# Reading a nanobody's interface with a nodulation protein

The target is a nodulation protein from the Sinorhizobium/Ensifer group of bacteria, and the sequence here may be one domain of it. The site is a helical surface that mixes nonpolar side chains with charged ones, mostly acidic. The binder is a 120-residue nanobody.

Target sequence: MSLVRVGRARLAMALPQCRKQLLSVKSRELDDLFEAYALAAEALERFALEEPQQADLTAEYRDICAGIETEVLQLLGQRDGTVNGA

Starting nanobody: EVQLVESGGGLVQPGGSLRLSCAASGFTETPLYMSWVRQAPGKGLEWIGRILVGGSIKYNPSLKSLVTISRDNSKNTLYLQMNSLRAEDTATYYCATLAIDSSGNPRYYWGQGTTVTVSS

The predicted pose of the binder on its target:
Amino acid sequence: MSLVRVGRARLAMALPQCRKQLLSVKSRELDDLFEAYALAAEALERFALEEPQQADLTAEYRDICAGIETEVLQLLGQRDGTVNGA
Amino acid sequence: EVQLVESGGGLVQPGGSLRLSCAASGFTETPLYMSWVRQAPGKGLEWIGRILVGGSIKYNPSLKSLVTISRDNSKNTLYLQMNSLRAEDTATYYCATLAIDSSGNPRYYWGQGTTVTVSS
């Protein structure tokens, strides 16, 4: 499964209010974010299992994941507005 | 191979301004973020801020009023604008990135740094 498809699926789970939009949207900019999210979320899960006593590192990756979620929400709003409100 | 090259450092008077640049090349995977970090003489590393893959920026709250991070994607270049510089801002300033390799392991890349000296 490609990183883009993995990241899309993970984001749809993390942002259920946008699930339908995330599963159908086609955007090169979002594909980059989907890929980055897949990598960051997988790394966070690994650190939580393998290095649980490194709280600073875990917090860094949670922050990265939350930041990418916010970037996705912003692009979904801009893209939807651009298509409909041009 | 990944290269990060900082430039724009030098001697500046207190109250002055300076813009640092970080030219990035050689990436085969998308970095998760790019960041600025500084180290004053005899001190530890101090995180300044970072820009994520989608362009959102987060700053160290202690430095937020003094710095601005920006990015020029056409030149693959990250910038740090510093204003109202003080003697305590004397440091080596590093550009750093985080990428995740194909095995899922984080890789941190650092430039050689550029030195800023704030002195009368």

Every structure and every change in binding described here is computed, not measured. Residues are numbered sequentially along each chain rather than by an antibody scheme. Each design is made from the running best and compared with it, beginning with the starting nanobody.

## 1. P106T

Q: Binder P106, in CDR3, only grazes target Y61. What's the likely effect of P106T?

A: A large loss in binding is predicted, so proline stays. The variant has no reliable placement on the target. So light a contact hardly explains the loss, but proline's ring restricts the backbone and may hold CDR3 in a useful shape.

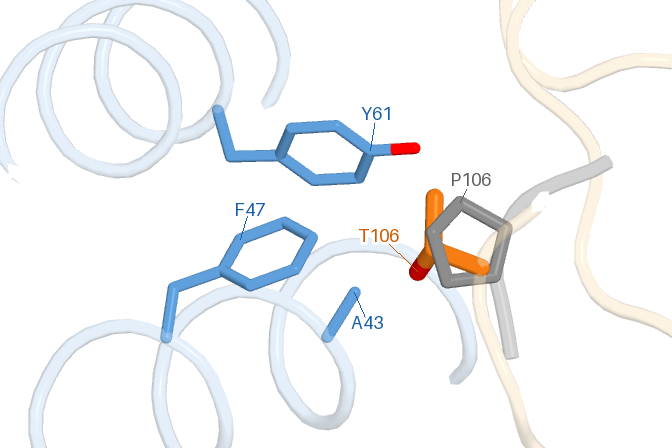
P106T, with the old side chain in gray, the new one in orange, and target A43, F47 and Y61 in blue. Throughout, dashed lines are the polar contacts of just the one model drawn; a bond that most other predictions lack is treated as absent in the text.

## 2. R50Y

Q: Binder R50, in CDR2, forms a salt bridge with target D63. Would you expect R50Y to destabilise the complex?

A: Yes, the complex is likely much destabilised, and the edit is dropped. How this variant would sit is uncertain. Tyrosine has no positive charge to pair with the aspartate, and its rigid ring may fit poorly where flexible arginine lies.

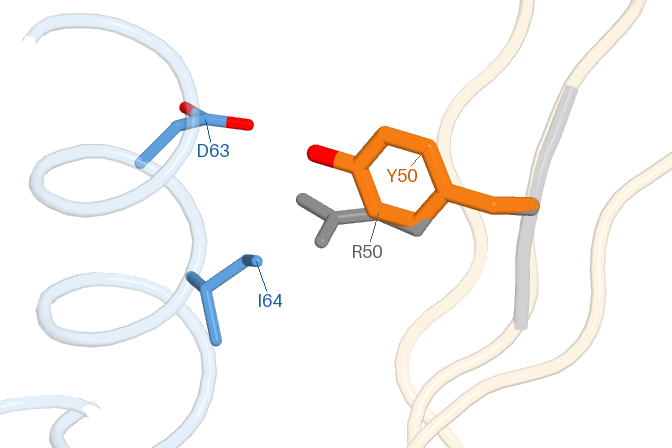
R50Y laid onto the earlier design's pose, beside target D63 and I64.

## 3. I100L

Q: Binder I100, in CDR3, rests against target L39 and Y61. Does the I100L variant outperform the running best at binding?

A: No, it is predicted to underperform badly, so isoleucine remains. No dependable structure emerges. Leucine is just as large and similarly nonpolar, but it branches farther from the backbone, which suggests that shape matters at this patch.

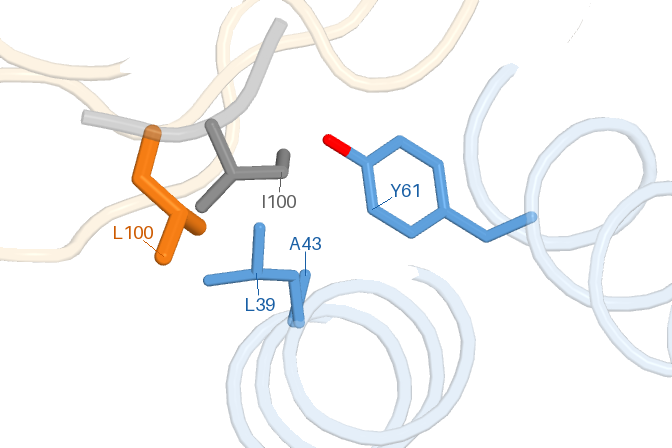
I100L with target L39, A43 and Y61.

## 4. L32F

Q: Binder L32, in CDR1, touches target A36. What's the likely effect of L32F?

A: A steep drop in binding is expected, and leucine is kept. The phenylalanine's contacts cannot be assigned with confidence. A side chain facing alanine lies close to the helix, where there may be too little room for an aromatic ring.

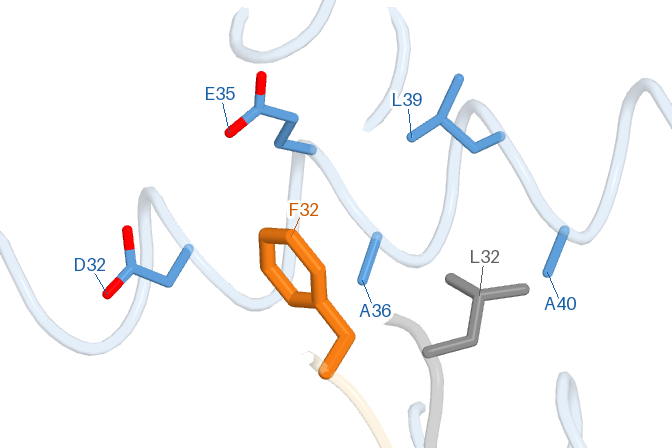
L32F overlaid on the earlier design's pose, with target D32, E35, A36, L39 and A40.

## 5. V53A

Q: Binder V53, in CDR2, nestles among target L33, A36 and I68. Would you expect V53A to destabilise the complex?

A: Yes, the prediction is a far less stable complex, so the edit is set aside. The variant finds no convincing position. Alanine is probably too short to fill the space among these nonpolar residues.

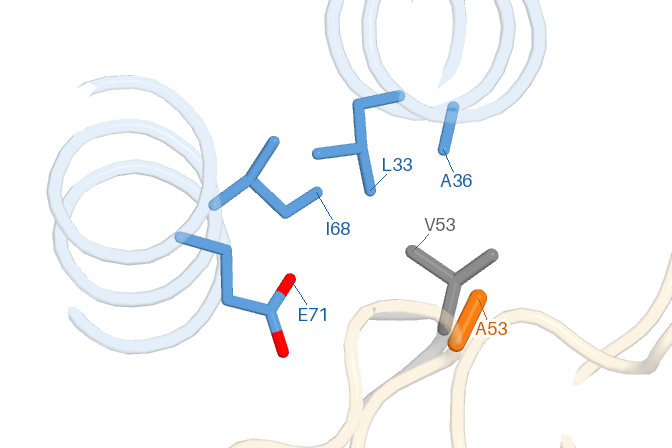
V53A laid onto the earlier design's pose, with target L33, A36, I68 and E71.

## 6. L52F

Q: Binder L52, in CDR2, lies against target G67 and E71. Does the L52F variant outperform the running best at binding?

A: No, it is predicted to fall far behind, and leucine stays. The variant's orientation is unresolved. Glycine leaves a shallow hollow on a helix, which may accept leucine more readily than a broad, flat ring.

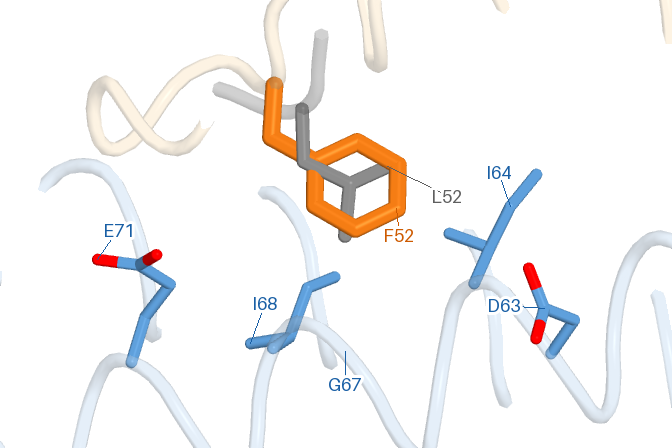
L52F with target D63, I64, G67, I68 and E71.

## 7. Y33F

Q: Binder Y33, in CDR1, hydrogen-bonds to target E60 and leans on target I64. What's the likely effect of Y33F?

A: Binding is predicted to be much weaker, so tyrosine is retained. The modelled complex is too uncertain to read. Phenylalanine lacks only the hydroxyl, making the bond to E60 the probable missing piece.

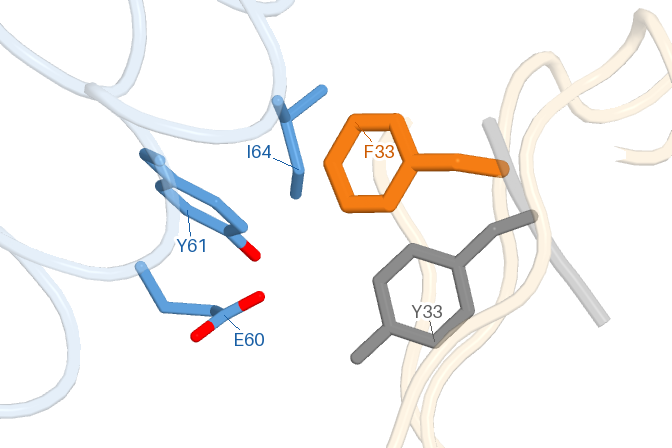
Y33F with target E60, Y61 and I64.

## 8. S56A

Q: Binder S56, in CDR2, sits against target E71 and hydrogen-bonds to it through both backbone and side chain. Would you expect S56A to destabilise the complex?

A: Yes, it is predicted to do so severely, and serine stays. No trustworthy arrangement is found. Alanine could still offer its backbone, so the loss suggests that the serine hydroxyl helps hold the glutamate against this loop.

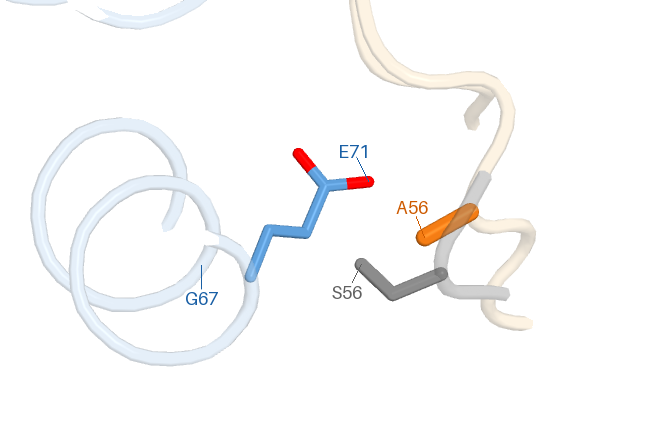
S56A with target G67 and E71.

## 9. Y33W

Q: Binder Y33 offers its hydroxyl to target E60 and its ring to target I64. Does the Y33W variant outperform the running best at binding?

A: No, it is predicted to underperform, though less severely than Y33F, and it is not kept. Its placement is also in doubt. Tryptophan may recover some nonpolar contact, but its ring NH probably cannot reproduce the geometry of tyrosine's hydrogen bond.

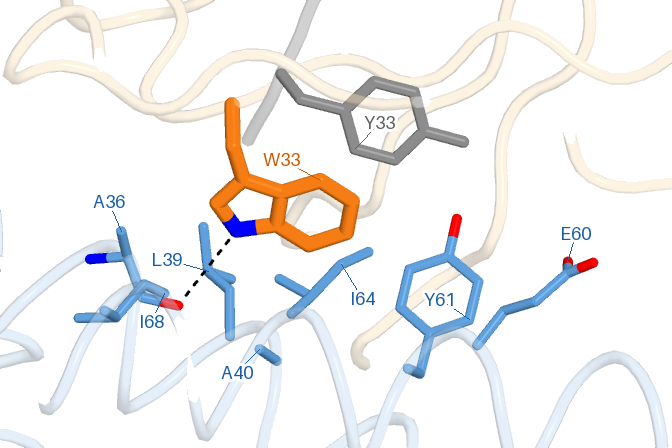
Y33W with target A36, L39, A40, E60, Y61, I64 and I68.

## 10. V53I

Q: Binder V53 meets the nonpolar cluster of target L33, A36 and I68. What's the likely effect of V53I?

A: A gain in binding is expected, and this design becomes the running best. Isoleucine touches the same target residues. It keeps valine's branching and adds a carbon, so it probably fills the space more completely, in keeping with alanine's poor showing.

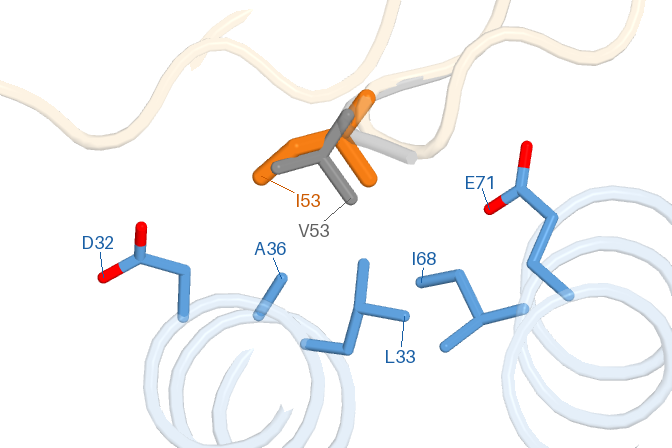
V53I with target D32, L33, A36, I68 and E71.

## 11. L98G

Q: Binder L98, in CDR3, presses against target Y61. Would you expect L98G to destabilise the complex?

A: No, the complex is likely stabilised, and L98G is carried forward with V53I. Glycine makes no lasting contact with the target, but binder L32 now reaches target Y61. Removing the side chain may let the loops settle differently, with CDR1 taking over the contact.

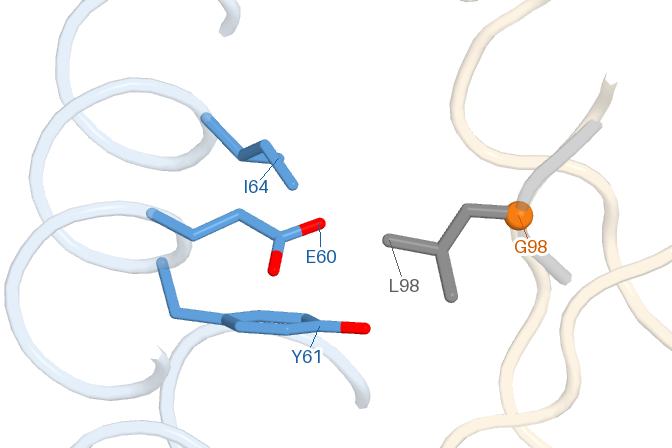
L98G with target E60, Y61 and I64.

## 12. L52V

Q: Binder L52 covers target G67 and adjoins target E71. Does the L52V variant outperform the running best at binding?

A: No, its predicted binding is far poorer, so the running best is unchanged. The variant cannot be positioned with any assurance. Valine may be too short to reach the helix. Taken with L52F, this suggests a need for leucine's particular length and shape.

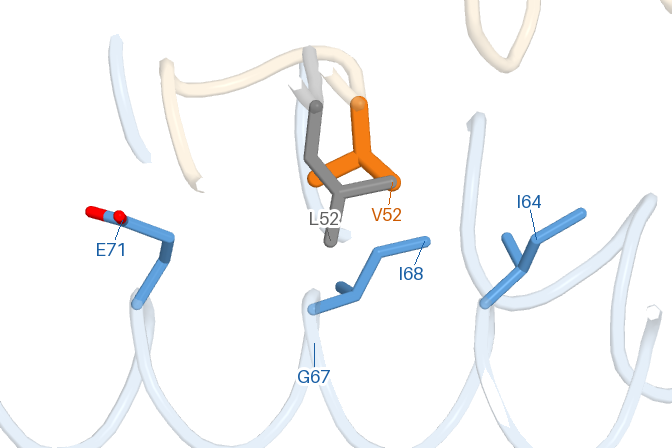
L52V with target I64, G67, I68 and E71.

## 13. K58N

Q: Binder K58, in CDR2, makes a salt bridge with target D63. What's the likely effect of K58N?

A: Binding is predicted to improve, and the running best now carries V53I/L98G/K58N. Asparagine has no persistent target contact, while binder L52 gains one with target I68. Binder R50 still pairs with D63, so the lysine may be dispensable, and its removal may let CDR2 shift. The contacts explain the gain only in part.

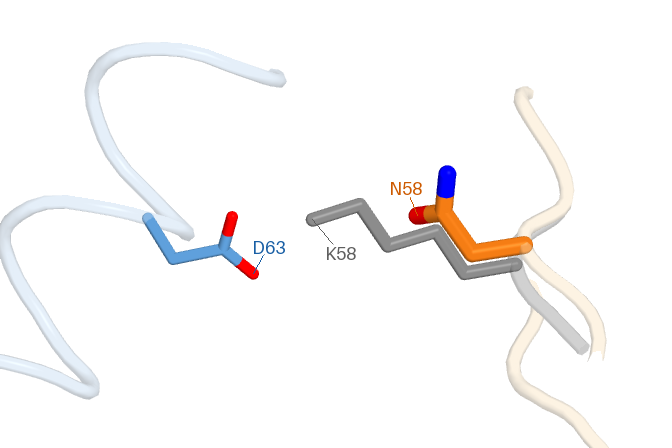
K58N with target D63.

## 14. Y33S

Q: Binder Y33 still bonds to target E60 and touches target I64. Would you expect Y33S to destabilise the complex?

A: Yes, the complex is likely far less stable, and the edit is discarded. Serine still touches I64 but loses the bond to E60, probably because its hydroxyl cannot reach.

Elsewhere, the backbone of binder A99 gains a hydrogen bond to target Y61, binder N105 gains one to target R46, and binder P106 meets target A43. Meanwhile, binder T30, I53 and I100 part from target A36, L33 and Y61, respectively. The interface seems to rearrange without making up for what it loses.

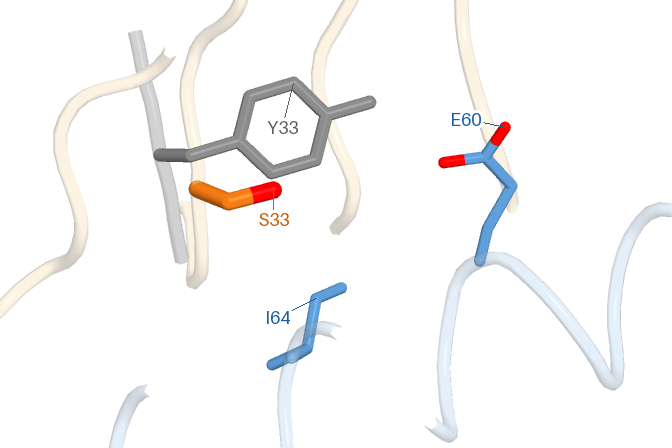
Y33S with target E60 and I64.

## 15. Y33F on V53I/L98G/K58N

Q: The running best has changed since design 7, though binder Y33 still contacts target E60 and I64. Does the Y33F variant now outperform it at binding?

A: No, it is again predicted to underperform by a wide margin, and tyrosine stays. Phenylalanine keeps the contact with I64 but cannot hydrogen-bond to E60. Binder T30, L32 and L52 also lose touch with target A36, I64 and I68, respectively. The hydroxyl may therefore help position both CDR1 and CDR2.

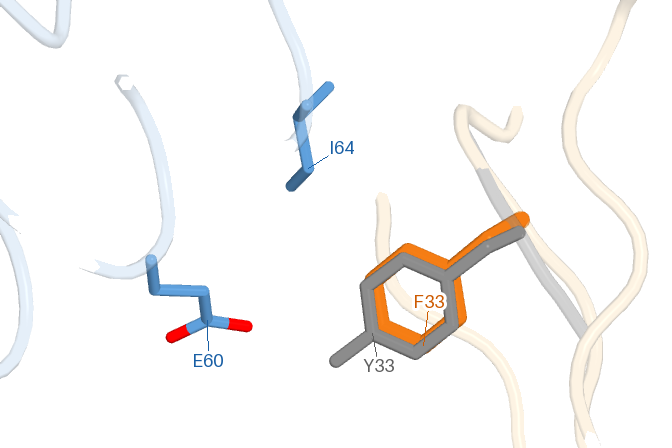
Y33F beside target E60 and I64.

## 16. I53W

Q: Binder I53 tucks against target L33, A36 and I68. What's the likely effect of I53W?

A: A large loss in binding is predicted, so isoleucine remains. Tryptophan holds no consistent target contact, binder L32 loses target A36, and binder L52 loses target I68. The bulky ring probably cannot enter the space and disturbs its neighbours. Alanine appears too small here, valine adequate and isoleucine a closer fit.

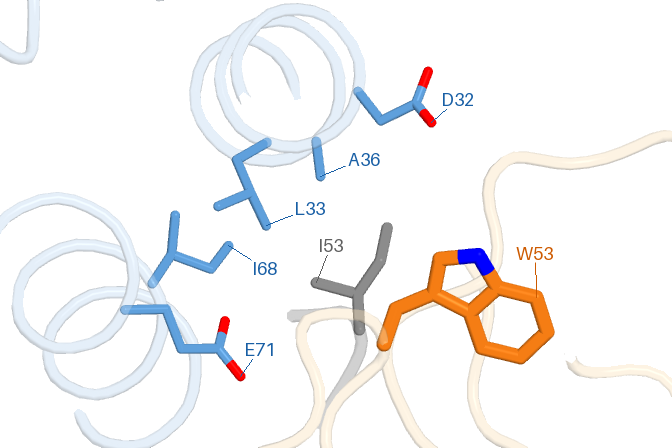
I53W with target D32, L33, A36, I68 and E71.

## What this target wants from a binder

The best design overall is V53I/L98G/K58N. It is predicted to bind far better than the start, and its interface is modelled with confidence.

Final sequence: EVQLVESGGGLVQPGGSLRLSCAASGFTETPLYMSWVRQAPGKGLEWIGRILIGGSINYNPSLKSLVTISRDNSKNTLYLQMNSLRAEDTATYYCATGAIDSSGNPRYYWGQGTTVTVSS

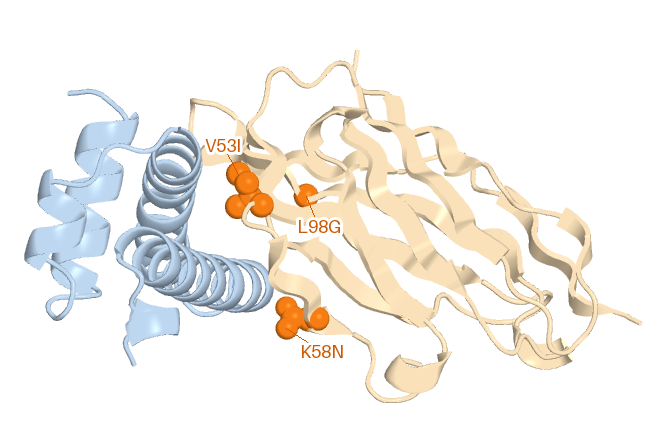
The whole final complex, with the target in pale blue, the binder in pale orange and the side chains that differ from the start as orange spheres.

The predictions favor medium-sized aliphatic side chains against the target's nonpolar surface. Binder L32 meets target A36, Y61 and I64, and binder L52 lies over target G67, I68 and E71. Binder I53 fits among target L33, A36 and I68, while binder I100 rests on target L39 and Y61. Proline is favored over threonine at binder position 106, where it contacts target F47, L57 and Y61 in the final design.

They also favor well-placed partners for the target's acidic residues: binder Y33 for E60, binder R50 for D63, and binder S56, with the backbone of G54 and G55, for E71. Binder Y108 hydrogen-bonds to target E60 too, as does the backbone of binder G104 to target R46, though no edit tests either.

The edits to avoid, by these predictions, are aromatic rings at binder positions 32, 52 and 53, shorter side chains at 52 and 53, altered branching at 100, and replacement of the polar partners at 33, 50 and 56. Not every contact needs preserving, however. At binder positions 98 and 58, the predictions favor glycine and asparagine, which give up their own contacts while other binder residues gain new ones.